# Nanobody substitutions at the helix and strand surface of a YokE-like PH domain

A helical phenylalanine, contacted by all three CDRs of the starting nanobody, marked the binding site on the target, a YokE-like PH domain-containing protein from Sebaldella. All structures and binding outcomes below came from computational prediction, and none was measured.

Target sequence: MAKITMEVLEETLKKYNIENNYDNFIFGYKLSKLIGFADMQIFGIGKNSIILLPVTALGALENEKPEILKFFDEIEGFELKKGLLSHTLIISFLDGKKLKYKINKFVIPYPWHNESVKRLLDKE

Starting nanobody: EVQLQASGGGLVQAGGSLRLSCAASGSNARIFSSAWYRQSPGKERELVAKSIDDETEYADSVKGRFTISNDAAKNTVDLQMNSLKPEDTAVYYCNAWVNKRSKGSYRVKRVWGQGTQVTVSS

Predicted complex (target, then binder):
């Protein structure tokens, strides 16, 4: 099982001809209503978009083109908010739809996640 | 909370110029993407100009006459309007994407300014 490193993320963006304009990458999940599966995603947060890279149950990136959500065209906003047990990412869409993901405070195999959460939630 | 404050509207003769300004208020708020819209009575609101990541787009009716610009140092979005015509008469609204970082929260949100009236007399 291959680790998802920053290099793997960058290679995936290059594979799909996507310019890497994302300063922070965080890992998030939610539980499926039907079978309890986690809907695992890596979120790249950039200047004017969020890129979504789905993660398989085995911990690998999905072999598909990542989805890009542009701030001006598609989303109303997003917020990463510190929580007691885990953090919450909320993405709000122009049509009123919302997506919610749980963001663990620390993910040992993903140092880029830990660094990104610190950068986003620390006031400095 | 982040608010946008629009200014610079008023009455001007046809052929004249106005500069609209829209300033973001609030600690740690930063504008990174913006637009200006306008609405005349009985008409739908229309996009006038937008600026995204150094790319600009203008409505056909204002091309060559209007210029949108961002000033990161002042945290403002400006609309320079030259060669004004009576049909430019409308309420102008600024709109911006703003990020705000605080302890325990990082938020990016679309924010609207209050309208400012521009009236162009013949």
């Amino acid at each position: 099982m291959a680790k998802i490193t920053m290099e793997v993320l960058e290679e995936t963006l290059k594979k799909y001809n996507i310019e890497n304009n994302y300063d922070n990458f965080i890992f998030g999940y939610k539980l499926s209503k039907l079978i309890g599966f986690a809907d695992m995603q890596i979120f790249g947060i950039g200047k004017n978009s969020i890129i979504l890279l789905p993660v398989t149950a085995l911990g690998a990136l999905e072999n598909e083109k990542p989805e890009i959500l542009k701030f001006f065209d598609e989303i109303e906003g997003f917020e990463l908010k510190k929580g007691l047990l885990s953090h919450t990412l909320i993405i709000s869409f122009l049509d009123g739809k919302k997506l919610k993901y749980k963001i663990n405070k620390f993910v040992i195999p993903y140092p880029w996640h830990n660094e990104s959460v610190k950068r986003l939630l620390d006031k400095e | 909370e982040v608010q946008l404050q629009a200014s610079g509207g008023g009455l001007v003769q046809a052929g004249g110029s106005l500069r609209l300004s829209c300033a973001a208020s609030g600690s740690n708020a930063r504008i990174f993407s913006s637009a200006w819209y306008r609405q005349s009575p009985g008409k739908e609101r229309e996009l006038v100009a937008k600026s995204i990541d150094d790319e600009t787009e203008y409505a056909d009716s204002v091309k060559g006459r209007f210029t949108i610009s961002n000033d990161a140092a002042k945290n403002t979005v400006d609309l320079q309007m030259n060669s004004l015509k009576p049909e430019d008469t409308a309420v102008y609204y600024c709109n911006a994407w703003v990020n705000k970082r605080s302890k325990g929260s990082y938020r990016v949100k679309r924010v609207w300014g209050q309208g400012t009236q521009v009236t162009v007399s013949s």

Numbering is sequential along each chain, without an antibody scheme. Binder Ala35, Lys50, Ile52 and Trp97 surrounded that phenylalanine, target Phe72. CDR3 ran beside the target segment from Glu76 to Lys82, pairing with it through backbone hydrogen bonds. Each candidate carried substitutions in the binder and was compared with the template, the best design up to that point.

## 1. Positions 102, 103 and 106

With serine 102 to phenylalanine, lysine 103 to arginine and tyrosine 106 to glutamine, all in CDR3, the candidate ranked far lower than the starting design. No reliable binding pose was obtained. Ser102 and Lys103 had only grazed the target, whereas Tyr106 had packed against target Phe78 and Leu120. Losing that ring was a plausible but unisolated cause.

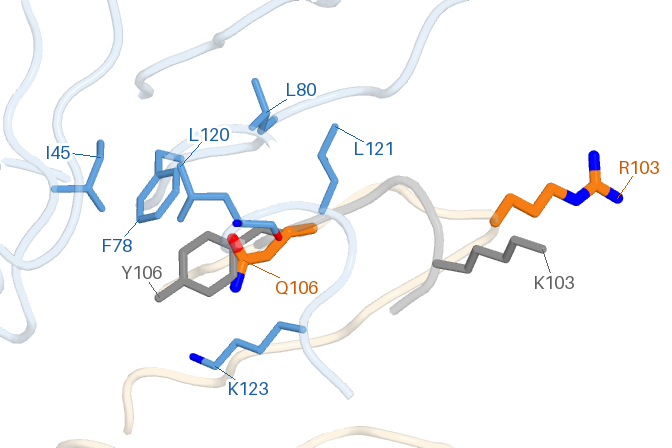
Tyrosine 106 to glutamine and lysine 103 to arginine near target Phe78, Leu120 and Lys123, with old side chains gray, new ones orange and target residues blue. Only one of the repeated predictions is pictured each time, with dashes for its possible hydrogen bonds; only those that persist from model to model count as bonds in the text.

## 2. Positions 32, 101 and 107

Predicted affinity increased with phenylalanine 32 to leucine, arginine 101 to phenylalanine and arginine 107 to threonine. In CDR3, Phe101 packed against target Leu120 and Lys123, which the arginine had scarcely reached, and Thr107 stayed against target Glu79. In CDR1, Leu32 kept the contacts with target Lys47 and Phe71. Added packing or reduced positive charge may have helped, but the contributions were not separated. This candidate became the template.

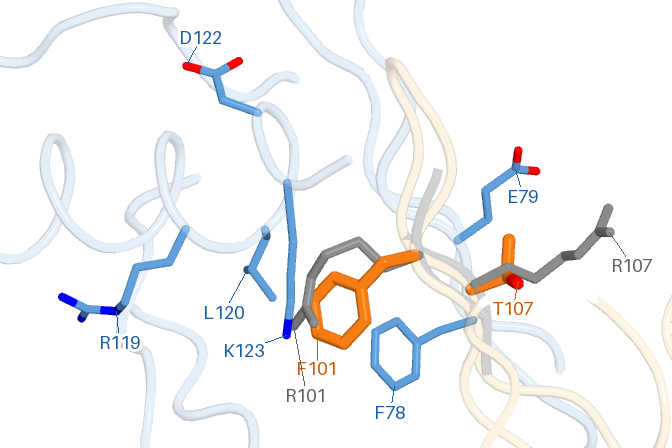
Arginine 101 to phenylalanine and arginine 107 to threonine, with target Glu79, Leu120 and Lys123.

## 3. Positions 32, 34 and 108

The candidate bearing leucine 32 to tyrosine, serine 34 to valine and valine 108 to leucine scored far below the template. Tyr32 lost contact with target Phe71, and Val34 remained marginal to the interface. Leu108, like valine, packed against target Phe71 and Phe78 and bonded to the Phe78 backbone. All three side chains grew, so crowding was a possible explanation.

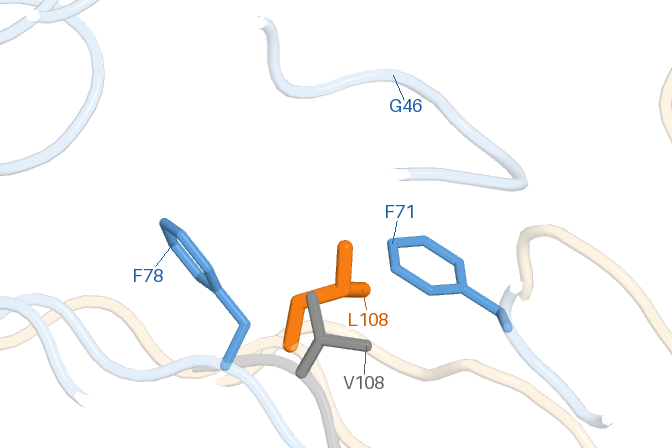
Valine 108 to leucine beside target Phe71 and Phe78.

## 4. Positions 52 and 105

Isoleucine 52 to valine with serine 105 to arginine ranked higher. Val52, in CDR2, preserved the packing against target Asn48 and Phe72. Where serine had made little contact, Arg105 lay along target Glu79 and formed a salt bridge with it, despite the nearby positive charge of target Lys81. That bridge was the likelier source of the gain, and both substitutions entered the template.

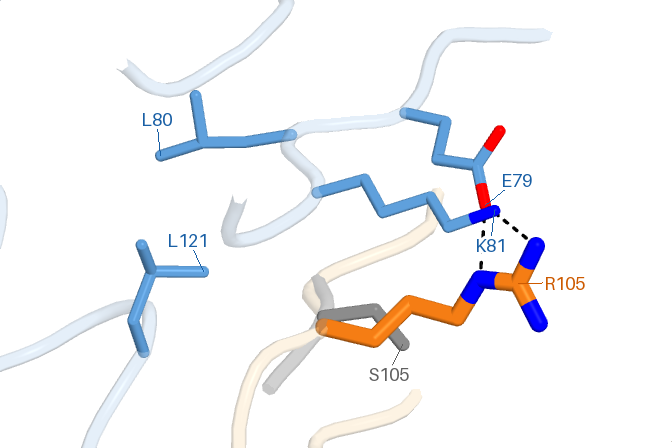
Serine 105 to arginine near target Glu79 and Lys81.

## 5. Positions 32, 103 and 105

Leucine 32 to valine, lysine 103 to glutamine and arginine 105 to lysine gave a candidate inferior by the score. Val32 largely withdrew from target Lys47, Gln103 no longer packed against target Glu124, and Lys105 touched target Glu79 without a salt bridge. Any of these losses could have contributed.

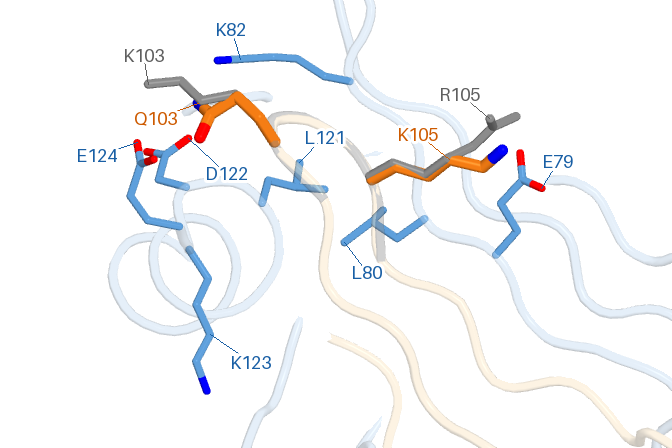
Arginine 105 to lysine and lysine 103 to glutamine, with target Glu79 and Glu124.

## 6. Positions 52 and 105

Valine 52 to histidine with arginine 105 to lysine ranked about level with the template, which was retained. Lys105 again lacked the salt bridge. His52 left target Phe72 and hydrogen-bonded to target Asn48, while binder Ser33 and Asp53 lost their bonds to that residue. Either the changes offset each other or the bridge was of modest value.

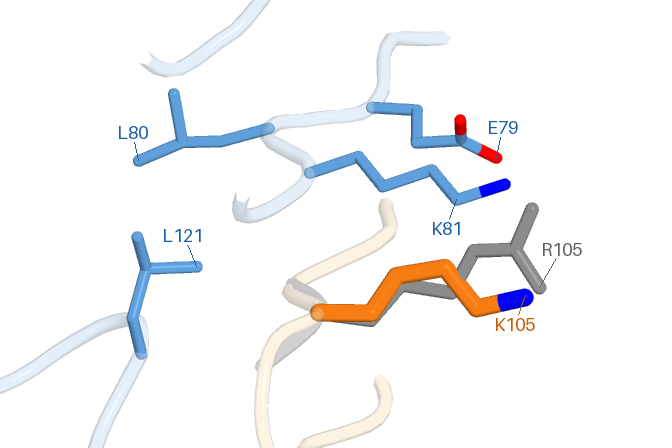
Arginine 105 to lysine beside target Glu79 and Lys81.

## 7. Positions 32, 102 and 106

Predicted affinity decreased with leucine 32 to methionine, serine 102 to lysine and tyrosine 106 to asparagine. Met32 still met target Lys47, and Lys102 stayed peripheral. Asn106 kept the backbone bond to target Leu80 and added a bond to the target Leu120 backbone, but gave up the packing on Phe78 and Leu120. A small amide was probably a poor cover for these hydrophobic target residues.

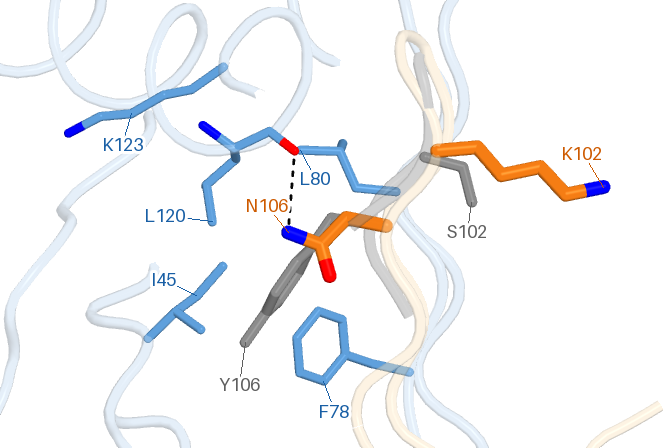
Tyrosine 106 to asparagine and serine 102 to lysine, with target Phe78, Leu80 and Leu120.

## 8. Positions 32 and 101

Leucine 32 to isoleucine with phenylalanine 101 to glutamine left predicted affinity essentially unchanged, and neither was kept. Ile32 reached target Phe71 as well as Lys47. Gln101 traded packing on target Leu120 for hydrogen bonds to the backbone of Arg119 and Leu120, suggesting that this helix end could accept a polar partner.

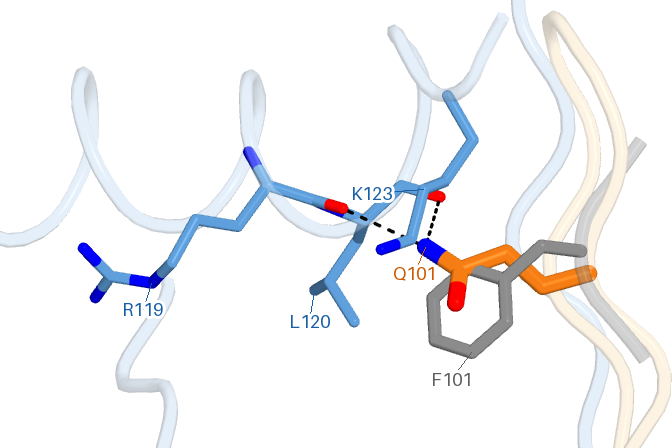
Phenylalanine 101 to glutamine near target Arg119, Leu120 and Lys123.

## 9. Position 110

The single CDR3 substitution arginine 110 to asparagine ranked worse. Both residues packed against target Glu76 and paired with its backbone, so the contacts did not explain the decline. Weaker electrostatic attraction to the glutamate was one possibility.

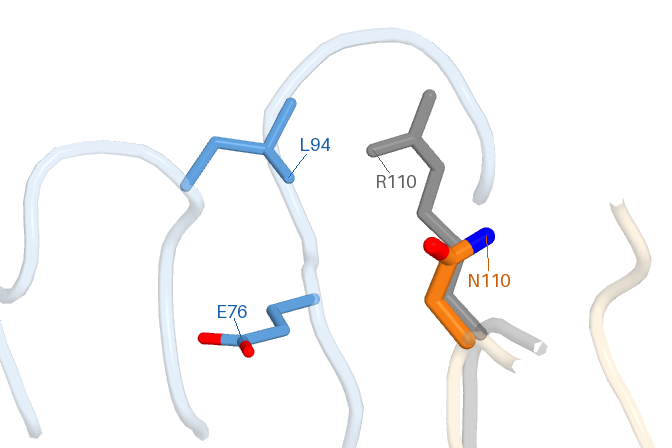
Arginine 110 to asparagine beside target Glu76 and Leu94.

## 10. Positions 106 and 107

Tyrosine 106 to asparagine with threonine 107 to serine scored below the template. Ser107 preserved the contact with target Glu79, while Asn106 again exchanged packing on target Phe78 and Leu120 for a bond to the Leu120 backbone. The repetition pointed toward the missing tyrosine, although serine's lower strand propensity may also have mattered.

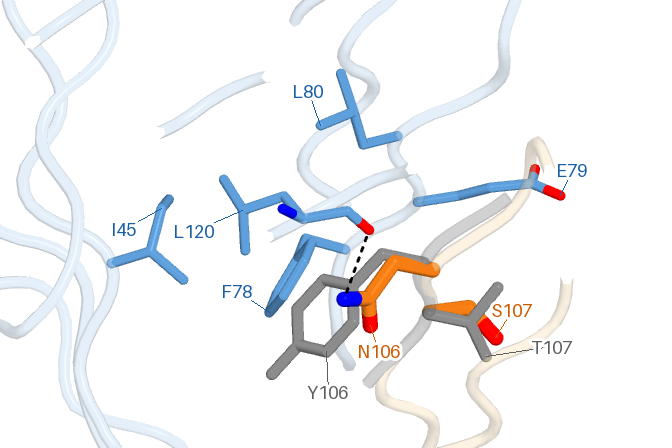
Tyrosine 106 to asparagine and threonine 107 to serine, with target Phe78, Glu79 and Leu120.

## 11. Position 106

On its own, tyrosine 106 to histidine ranked far worse. His106 still packed against target Phe78 and Leu120 and bonded to the Leu80 backbone, so no lost contact accounted for the drop. Together with the amide variants, this suggested that the patch preferred a larger, less polar ring.

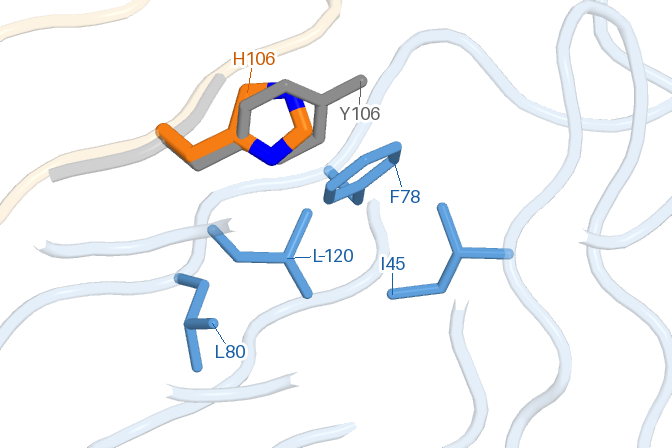
Tyrosine 106 to histidine near target Phe78, Leu80 and Leu120.

## 12. Positions 28, 101 and 104

Asparagine 28 to histidine, phenylalanine 101 to glutamine and glycine 104 to glutamine together scored on a par with the template and were not adopted. His28, in CDR1, shifted from target Glu124 to Lys123. Gln101 bonded to the target backbone at Arg119, Leu120 and Asp122. Gln104 kept glycine's backbone bond to target Lys82 but lost that to Leu121.

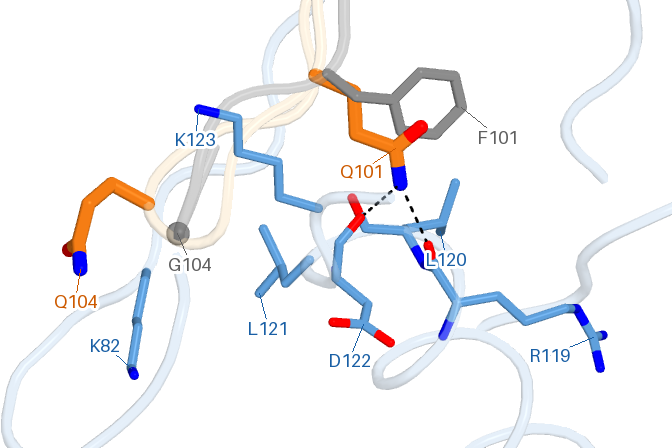
Phenylalanine 101 to glutamine and glycine 104 to glutamine, with target Lys82, Arg119, Leu120 and Leu121.

## 13. Position 33

Serine 33 to proline, alone in CDR1, was superior by the score. Serine had hydrogen-bonded to target Asn48, whereas proline packed against both Asn48 and Phe71. Nonpolar contact with the aromatic ring, perhaps aided by a stiffer loop, appeared to outweigh the lost bond and binder Trp97's lost packing on target Ile75. Pro33 joined the template.

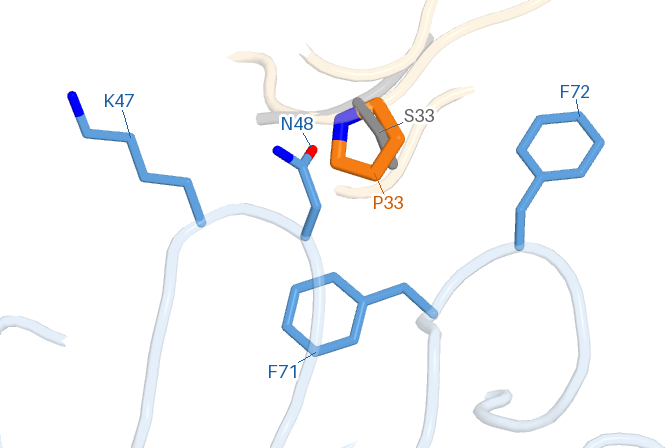
Serine 33 to proline beside target Asn48 and Phe71.

## 14. Position 101

Reverting phenylalanine 101 to arginine made no clear difference to predicted affinity. A hydrogen bond to the target Arg119 backbone replaced the packing on Leu120 and Lys123. Phe101 was retained, but this result weakened the case that it had driven the gain in candidate 2.

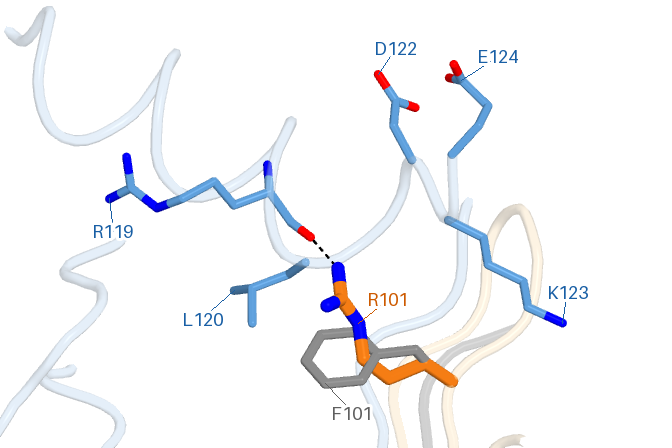
Phenylalanine 101 to arginine near target Arg119, Leu120 and Lys123.

## 15. Position 104

Glycine 104 to aspartate ranked about equal to the template and was set aside. The backbone bond to target Lys82 persisted, and that to Leu121 was lost. New interactions, including a salt bridge from binder Arg110 to target Glu76, may have compensated.

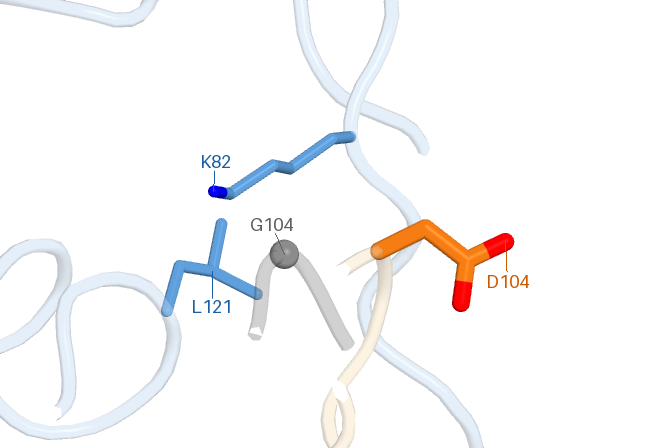
Glycine 104 to aspartate between target Lys82 and Leu121.

## 16. Positions 53, 97 and 103

Predicted affinity decreased sharply with aspartate 53 to glycine, tryptophan 97 to tyrosine and lysine 103 to proline. Gly53 bonded to target Asn48 through its backbone, and Pro103 lost the contact with target Glu124. Tyr97 kept tryptophan's packing on target Phe71 and Phe72 and added contacts. The smaller ring or altered loop flexibility may have been costly, but the contacts identified no single cause.

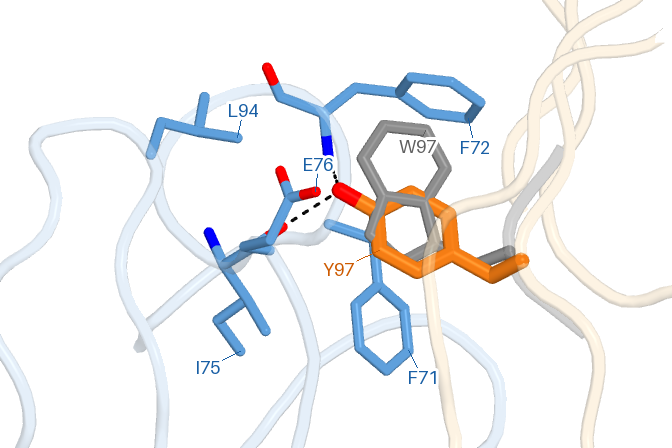
Tryptophan 97 to tyrosine against target Phe71, Phe72 and Ile75.

## 17. Position 104

Glycine 104 to arginine ranked lower. Like glutamine and aspartate, arginine kept the backbone bond to target Lys82 and lost that to Leu121. Since those residues were tolerated, the likelier liability was a long, positive side chain near target Lys81 and Lys82.

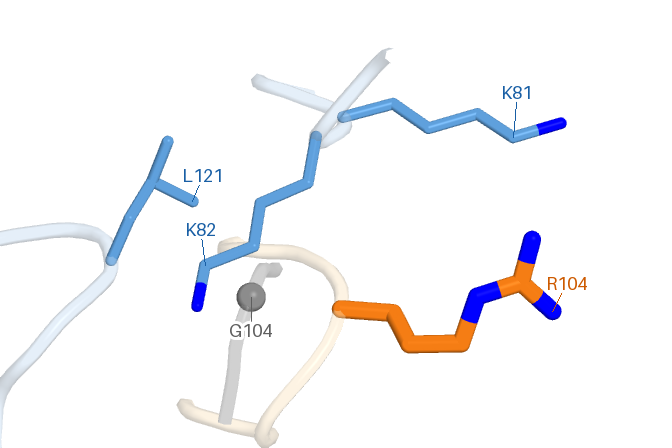
Glycine 104 to arginine near target Lys81, Lys82 and Leu121.

## 18. Positions 28, 101 and 105

The combination of asparagine 28 to tyrosine, phenylalanine 101 to isoleucine and arginine 105 to lysine was greatly inferior by the score. Tyr28 stayed against target Glu124, Ile101 lost target Leu120, and Lys105 lacked the salt bridge to target Glu79. Unlike the tolerated glutamine and arginine, isoleucine could offer no side-chain hydrogen bond in place of the lost packing, which may have contributed.

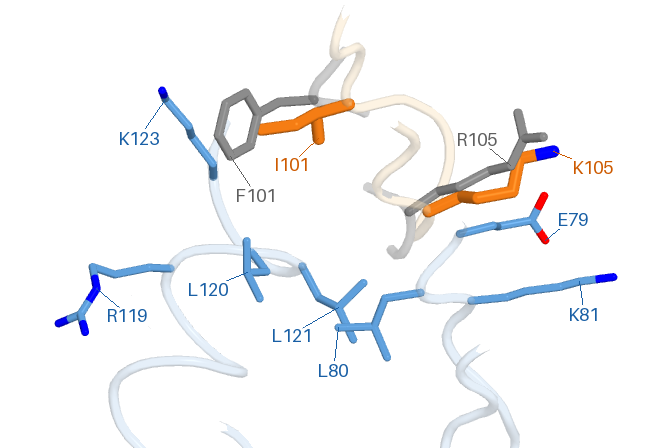
Arginine 105 to lysine and phenylalanine 101 to isoleucine, with target Glu79, Leu120 and Lys123.

## Final design and target preferences

Candidate 13 was the best design and ranked far higher than the start, with a confidently predicted interface. It carried Leu32, Pro33, Val52, Phe101, Arg105 and Thr107.

Final nanobody: EVQLQASGGGLVQAGGSLRLSCAASGSNARILPSAWYRQSPGKERELVAKSVDDETEYADSVKGRFTISNDAAKNTVDLQMNSLKPEDTAVYYCNAWVNKFSKGRYTVKRVWGQGTQVTVSS

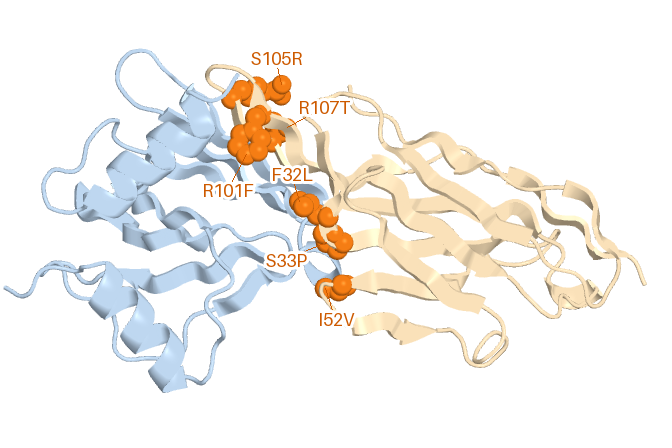
The final complex, with the target pale blue, the binder pale orange and side chains that differ from the start as orange spheres.

The predictions favored CDR3 backbone pairing with target Glu76, Phe78, Leu80 and Lys82, supported by hydrophobic cover of the target's phenylalanines. Among binder positions, the clearest preferences were tyrosine at 106 against target Phe78 and Leu120, proline at 33 against Phe71, and arginine at 110 beside Glu76. Evidence from combined substitutions also supported keeping Trp97 and Val108 at the aromatic patch, leucine or isoleucine at 32, and Arg105 opposite target Glu79.

Binder position 101 accepted phenylalanine or a long hydrogen-bond donor, and position 104 accepted glycine, glutamine or aspartate. The predictions argued against arginine at 104, asparagine at 110 and, most consistently, smaller polar replacements for Tyr106, even when these preserved the contacts or added a hydrogen bond.